The starting design is a helical minibinder of 65 residues, and modelling finds no convincing way to seat it on its target, a lipid/polyisoprenoid-binding YceI-like domain-containing protein from the Bacteroidota/Chlorobiota group.

Target sequence: MKKLFLFIALFVVTNSFAQKYFTRTGSISFYSKAPMENIEATNKQASCVVEFSTGDVAFTVLIKGFQFEKALMQEHFNENYLESDKYPKAEFRGKIAEKIDVTKEGTYDVNVSGTMNIHGVSNQVQTKGKITVKQGSAILQAEFNIGLKDYKIDIPSVVKDKISSTVKIVVNADCKPLKK

Starting binder sequence: PPRRYADMTPEERRLYDRLMRILRRKAEAPKGEEGRSIRFLRFFLADVAPGLSAEELRALIRELQ

Structure prediction before any mutation:
Amino acid sequence: MKKLFLFIALFVVTNSFAQKYFTRTGSISFYSKAPMENIEATNKQASCVVEFSTGDVAFTVLIKGFQFEKALMQEHFNENYLESDKYPKAEFRGKIAEKIDVTKEGTYDVNVSGTMNIHGVSNQVQTKGKITVKQGSAILQAEFNIGLKDYKIDIPSVVKDKISSTVKIVVNADCKPLKK
Amino acid sequence: PPRRYADMTPEERRLYDRLMRILRRKAEAPKGEEGRSIRFLRFFLADVAPGLSAEELRALIRELQ
């Protein structure tokens, strides 16, 4: 009994560390329709931590890190973010509903729910995603929309048909096991 | 191709410049969700406004004043 308990306790501790995955180079893109050209930006420095034993997941991205393909759009973006912002990042903290066995390679459909905070405004989000387990990685993918009004951004009525009221978010994070 | 500021009529340019001054003043308000909303909208409106007519620019100015 005592020797079996010690073996079980050691095994549990080892598994807990092996089930935490992380990256600082996750990709988050946003897309918004505009009359002249679609607006697209990508940030490849998103931080992601996922704990598969609990299903806890968190993302953090600095808004200033978004890169635009069009130089004029990048200039306008930079001008709007030249001054310090009290809330310089977007954050997500949530749960993956499904239990994922990180020892079994494959692609798993998952349901993710939690709190998204953008510029200090929090909303509940529920979305579907995919987790691909491979040797040495867990790739987290999701695609979902956010409403500008939910984050206190009101589109003027004159341009409501020219600026999308929703923004599409695409997430791709290749997370590696957190090793000691 | 997107319509550019250089392609605007003199009246459209005057209205565009007035709109950008209004948006800049509102975005400099130090507090609250309105300031954040206006900074976000300035980014999008810089892309949209060169494609607006003088009538649309006037209407937008009225709404945002």

All structures and binding changes described here come from computation, not experiment. Each variant is built on the incumbent, the best design so far, and compared with it.

## Variant 1: Arg36Ser

Is Arg36Ser predicted to be beneficial, detrimental or neutral?

Result: Beneficial, by prediction. The binder now takes a defined position, with Ser36 in its second helix resting against target His119. With no reliable earlier pose to compare, the reason is uncertain, but a long, charged arginine may fit poorly where a small serine can sit. This variant becomes the incumbent.

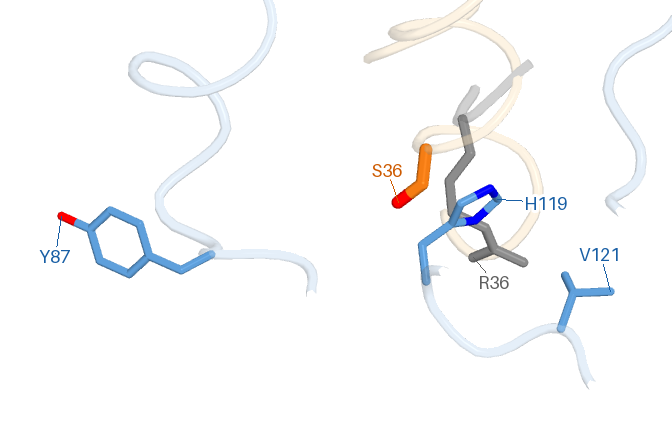
Arg36Ser near target Tyr87, His119 and Val121, with the old side chain gray, the new one orange and target residues blue. These views use one predicted model apiece and draw its polar contacts as dashes; the text goes by what most predictions agree on, which may be fewer bonds.

## Variant 2: Phe43Val and Phe44Tyr

How does modelled binding shift, if at all, with Phe43Val and Phe44Tyr?

Result: It shifts sharply downward, and no dependable pose remains. In the incumbent's second helix, Phe43 packs against target Ile39, Phe68, His76, Phe77 and Asn80, while Phe44 meets target Ser32, Ile39 and Ile163. Valine probably underfills the first site, and tyrosine may push a hydroxyl into greasy surroundings at the second. Either could be responsible, and both are dropped.

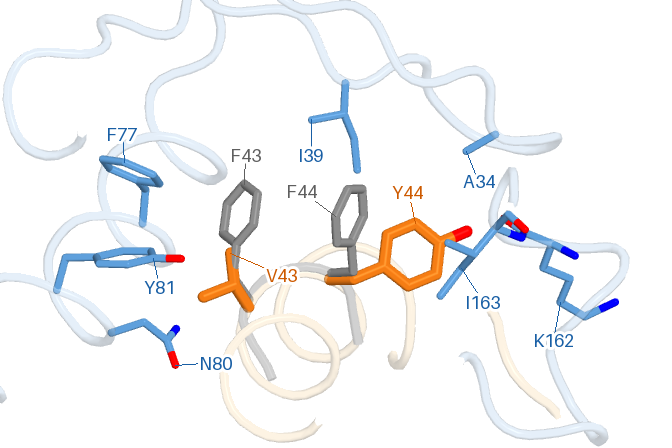
Phe43Val and Phe44Tyr overlaid on the earlier pose, among target residues including Ile39, Phe77, Asn80 and Ile163.

## Variant 3: Ala46Ser

Gain, loss or no change from Ala46Ser?

Result: A predicted gain. Ala46, in the second helix, packs against target His76, whereas serine only grazes it, so the local contact does not explain the improvement. The whole binder moves: its Ser36 trades target His119 for Lys152, and its Ser37 and Arg39 hydrogen-bond to the target backbone at Asp154 and Tyr81, respectively. Binder Pro2 leaves target Glu37, and binder Glu28 escapes the like charge of target Glu83. The benefit may come from this repositioning. Ser46 is kept.

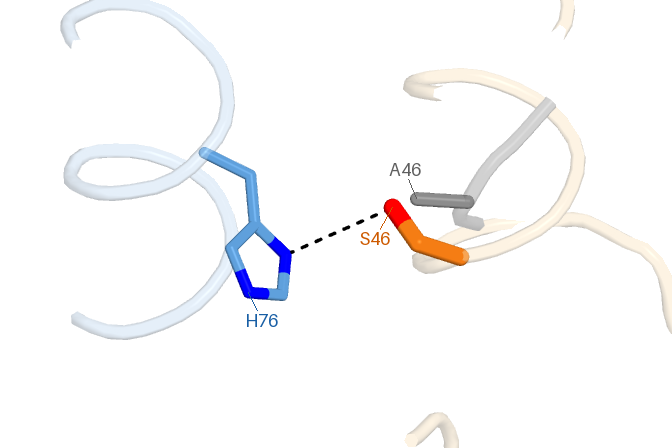
Ala46Ser beside target His76.

## Variant 4: Leu52Ile

Would Leu52Ile hurt the binder's grip on the target?

Result: Yes, it is expected to weaken binding severely, leaving no trustworthy pose. Leu52 lies in the loop after the second helix and leans on target Val159 and Lys162. Isoleucine is just as greasy but branches nearer the backbone, which suggests that shape matters here. Leucine stays.

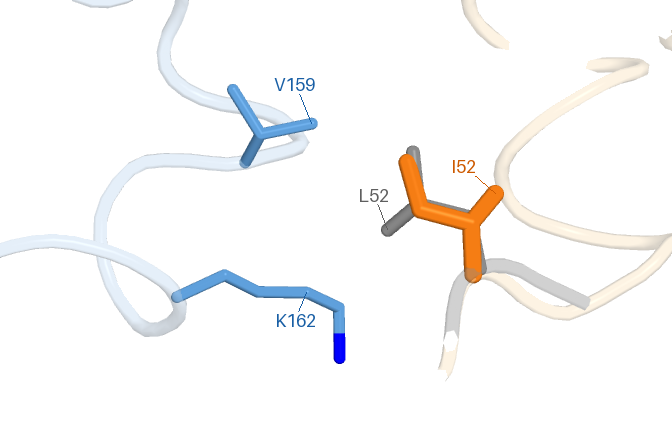
Leu52Ile with target Val159 and Lys162.

## Variant 5: Leu60Gln and Glu63Arg

Are Leu60Gln and Glu63Arg together likely to strengthen binding?

Result: No, the prediction is far weaker binding, without a settled pose. From the third helix, Leu60 covers target Pro156 and Val158, which Glu63 only brushes. Glutamine puts a polar group on that nonpolar patch, and arginine reverses a charge beside it. Lost hydrophobic packing is a plausible cause, though the two effects cannot be separated. Neither mutation is kept.

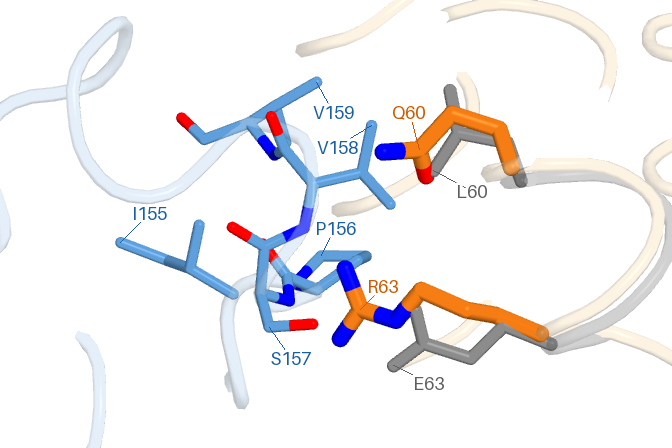
Leu60Gln and Glu63Arg overlaid on the earlier pose, along target Ile155 to Val159.

## Variant 6: Ser37Ile and Ala59Leu

Does the binder bind the target better with Ser37Ile and Ala59Leu?

Result: No, much worse in the model, which can no longer place it reliably. Ser37, in the second helix, hydrogen-bonds to the target backbone at Lys152 and Asp154, and Ala59, in the third, touches target Val158. Isoleucine cannot make those side-chain bonds, and either larger residue might crowd this target loop. The incumbent stands.

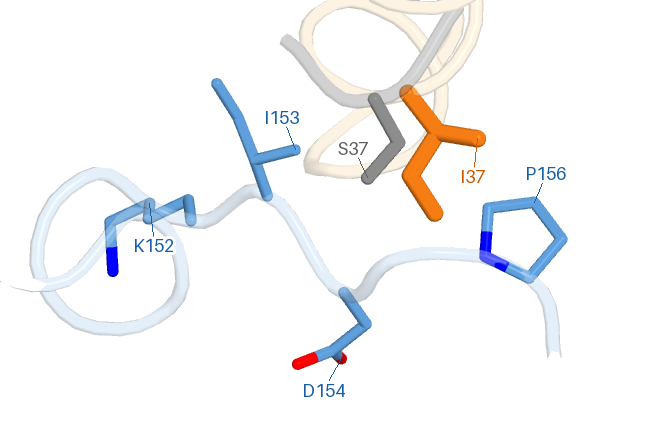
Ser37Ile beside target Lys152, Ile153, Asp154 and Pro156.

## Variant 7: Asp47Ile

Which label fits Asp47Ile: beneficial, detrimental or neutral?

Result: Beneficial, as computed. Asp47, in the second helix, lies against target Met73 and His76 and hydrogen-bonds to the histidine. Isoleucine gives up that bond, still touches both residues and also reaches target Ile39. This largely nonpolar site probably prefers hydrocarbon to a partly buried charge.

The pose also shifts. Binder Arg4 meets target Leu72, while binder Ser36 and Ser37 turn from target Lys152 and Asp154 to His119, which loses its bond to binder Arg39. Ile47 joins the incumbent.

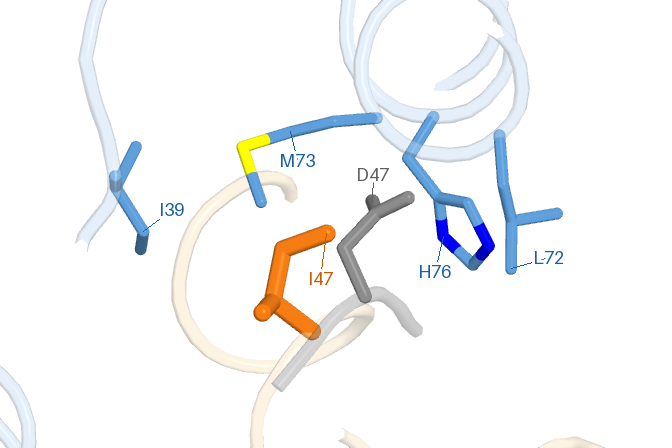
Asp47Ile among target Ile39, Leu72, Met73 and His76.

## Variant 8: Arg42Asn

Which way, if any, does Arg42Asn move binding?

Result: Predicted binding hardly moves. Arg42, in the second helix, packs against and hydrogen-bonds to target Asn80 and forms a salt bridge with target Glu83. The shorter asparagine barely reaches Asn80. Binder Ser46 also loses its bonds to target His76 and Asn80, while binder Leu45 picks up target Pro156. The lost polar contacts may be worth little, since water can replace them. The incumbent keeps arginine.

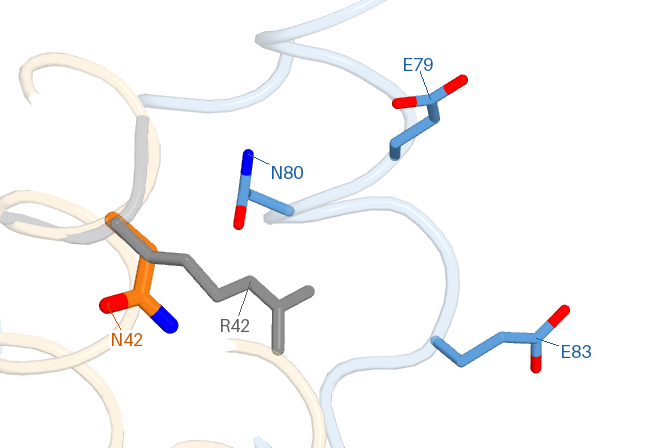
Arg42Asn near target Glu79, Asn80 and Glu83.

## Variant 9: Leu52Gln

Does Leu52Gln bring a gain, a loss or no change?

Result: A large computed loss. Glutamine in this binder loop hydrogen-bonds to target Lys162 but gives up leucine's packing against that residue and Val159. Taken with the isoleucine variant, this suggests that the site needs both leucine's nonpolar character and its shape. The mutation is discarded.

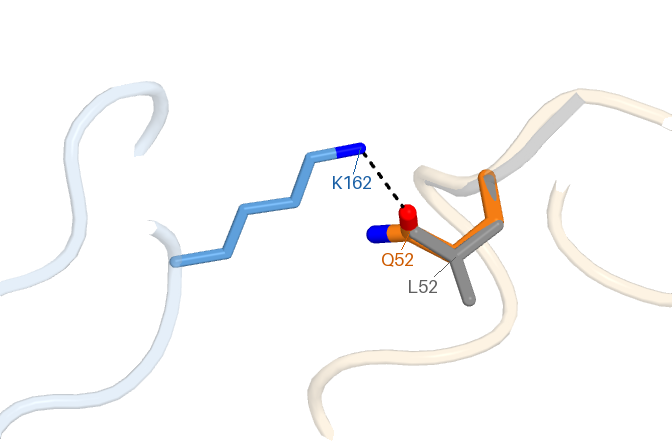
Leu52Gln beside target Lys162, with the old binder overlaid on the new pose.

## Variant 10: Glu33Ala and Phe40Thr

Would Glu33Ala and Phe40Thr loosen the binder's hold?

Result: No, they are predicted to improve it. Both sit in the second helix. Glu33 touches target Val121 and forms a salt bridge with target Lys152, whereas alanine rests on target Gly120. Phe40 packs against target Tyr81, His119 and Ile153; threonine keeps the Ile153 contact and hydrogen-bonds to Tyr81.

Binder Phe43 gains packing against target Asn80, while binder Arg42 and Ser46 lose bonds to the target's Asn80 backbone and His76, respectively. Smaller side chains may let the helix seat better, but neither mutation can be credited alone. Both are carried forward.

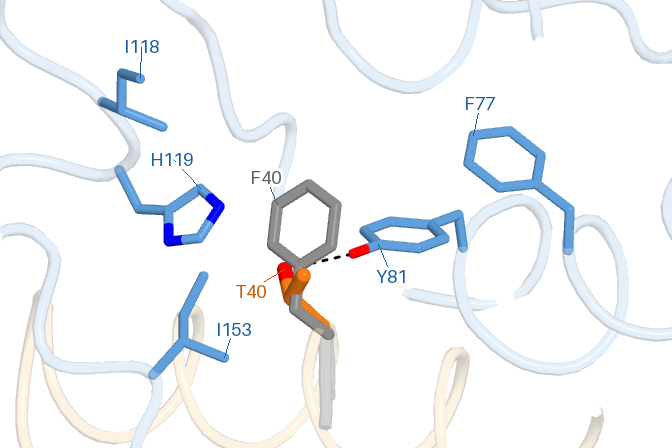
Phe40Thr among target Phe77, Tyr81, Ile118, His119 and Ile153.

## Variant 11: Ser37Asp

Is Ser37Asp likely to tighten binding?

Result: No, it is expected to weaken binding greatly, and the pose becomes uncertain. Binder Ser37 now hydrogen-bonds to the backbone of target Tyr151 and packs against target Lys152. The nearby lysine might seem to invite an acid, but aspartate is larger than serine and may force its charge against backbone carbonyls. The incumbent is unchanged.

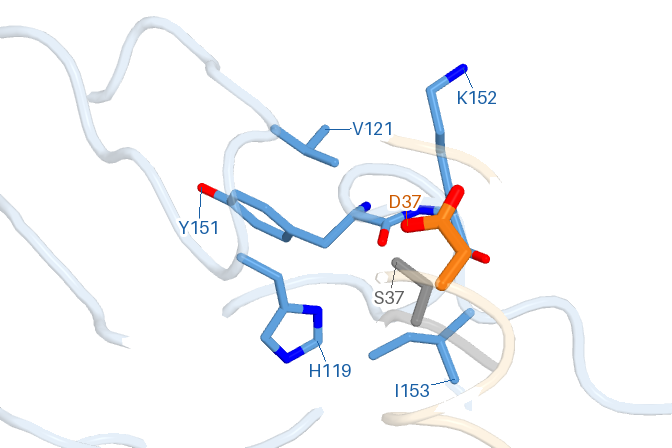
Ser37Asp overlaid on the earlier pose, near target His119, Tyr151, Lys152 and Ile153.

## Variant 12: Ser37Ala and Gly51Asn

Is binding better with Ser37Ala and Gly51Asn?

Result: Yes, better according to the model. Binder Ala37 gives up serine's bond to target Tyr151 and packs against target Lys152 and Ile153. In the binder's loop, Gly51 has no consistent partner, and asparagine just skims target Met36. Binder Arg4 gains a salt bridge to target Glu37, binder Ser46 bonds again to target His76, and binder Val48 meets target Lys162, though binder Phe44 leaves target Leu148.

Alongside the isoleucine and aspartate variants, this hints that smallness matters more than hydrogen bonding at binder position 37, although Asn51 may contribute. Both mutations enter the incumbent.

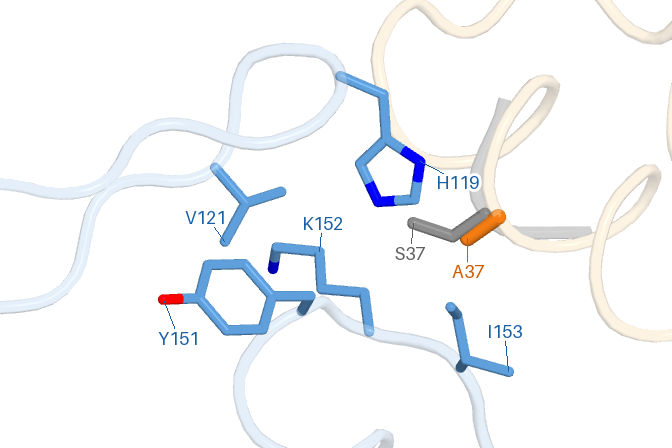
Ser37Ala near target His119, Tyr151, Lys152 and Ile153.

## Variant 13: Pro2Asn and Ser36His

Is the pairing of Pro2Asn and Ser36His beneficial, detrimental or neutral?

Result: Strongly detrimental in prediction, with no credible pose. Pro2, in the binder's opening loop, rests on target Glu37, and Ser36 rests on target His119. Histidine may be too bulky there, as the original arginine may have been, but losing the rigid proline could also matter. Both are set aside.

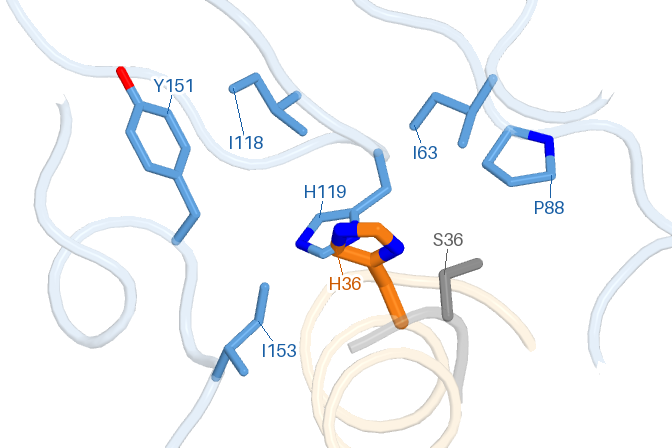
Ser36His overlaid on the earlier pose, near target Pro88, His119, Tyr151 and Ile153.

## Variant 14: Leu64Val

Does Leu64Val shift binding up, down or not at all?

Result: Modelled binding shifts downward. Leu64, in the third helix, packs against target Pro156, and the shorter valine scarcely reaches it, which probably loosens this edge of the interface. Binder Arg4 also loses target Glu37 and Leu72, although binder Phe44 regains target Leu148. Leucine is retained.

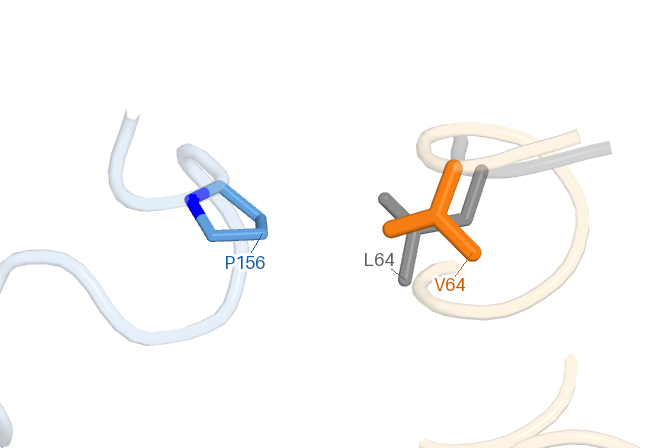
Leu64Val beside target Pro156.

## Variant 15: Pro1Glu

Gain, loss or no change with Pro1Glu?

Result: Essentially no predicted change. At the tip of the binder's opening loop, proline and glutamate alike make only glancing contact with target Met36, so the position probably contributes little. Binder Arg39 gains contacts with the target's Asn80 backbone and Tyr81, to no evident benefit. The mutation is not adopted.

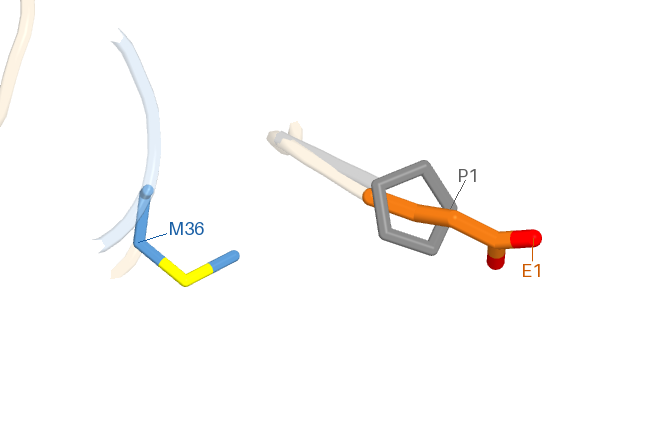
Pro1Glu beside target Met36.

## Variant 16: Phe43Leu

Would Phe43Leu hurt the binder's grip?

Result: Yes, it is predicted to weaken binding. Leucine keeps phenylalanine's contacts with target His76 and Phe77 and adds Tyr81, but loses target Ile39, Phe68 and Asn80. Binder Arg4 loses its salt bridge to target Glu37, while binder Phe44 touches target Leu148. As the earlier pair containing valine hinted, a smaller aliphatic side chain seems unable to fill this aromatic-lined site. Phenylalanine stays.

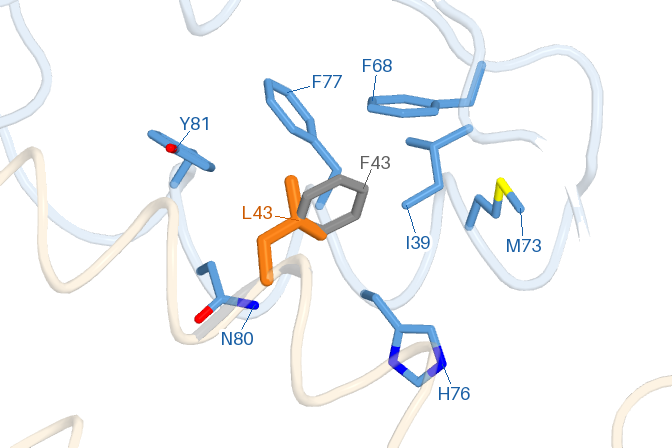
Phe43Leu among target residues including Ile39, Phe68, His76, Phe77, Asn80 and Tyr81.

## What the target wants

The best design overall is variant 12, carrying Glu33Ala, Arg36Ser, Ser37Ala, Phe40Thr, Ala46Ser, Asp47Ile and Gly51Asn. It has a well-defined modelled interface and is predicted to bind far better than the starting design.

Final binder sequence: PPRRYADMTPEERRLYDRLMRILRRKAEAPKGAEGSAIRTLRFFLSIVAPNLSAEELRALIRELQ

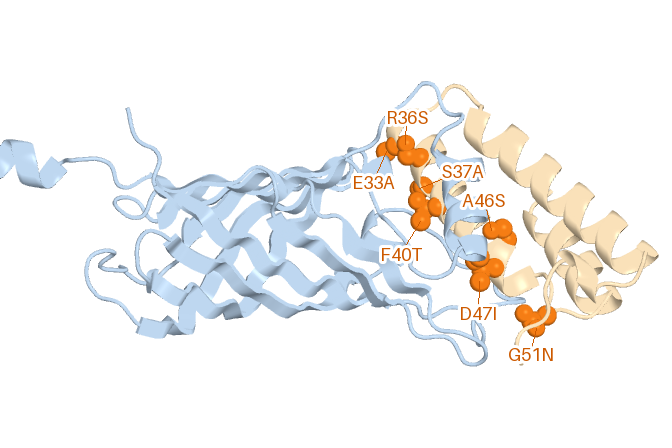
The final complex, with the target pale blue, the binder pale orange and side chains that differ from the start shown as orange spheres.

The predictions favor a hydrophobic center on the binder's second helix. Phe43 supplies an aromatic ring against target Phe68, His76 and Phe77, Phe44 reaches target Ile39 and Ile163, and Ile47 offers nonpolar bulk to target Ile39 and Met73. Binder Leu52, Leu60 and Leu64 extend the interface along the target loop from Pro156 to Lys162, with the evidence for leucine clearest at 52 and 64.

Where the second helix passes target His119, Lys152 and Ile153, the predictions favor small side chains: serine at binder position 36 and, each tested only in a pair, alanine at 33 and 37 and threonine at 40. Serine at 46, beside target His76, is also preferred, while binder positions 1 and 42 appear more forgiving.

The modelled outcomes argue against bulk at binder positions 36 and 37, acids at 37 and 47, smaller side chains at 43 and 64, and trading leucine at 52 for either isoleucine or a polar residue.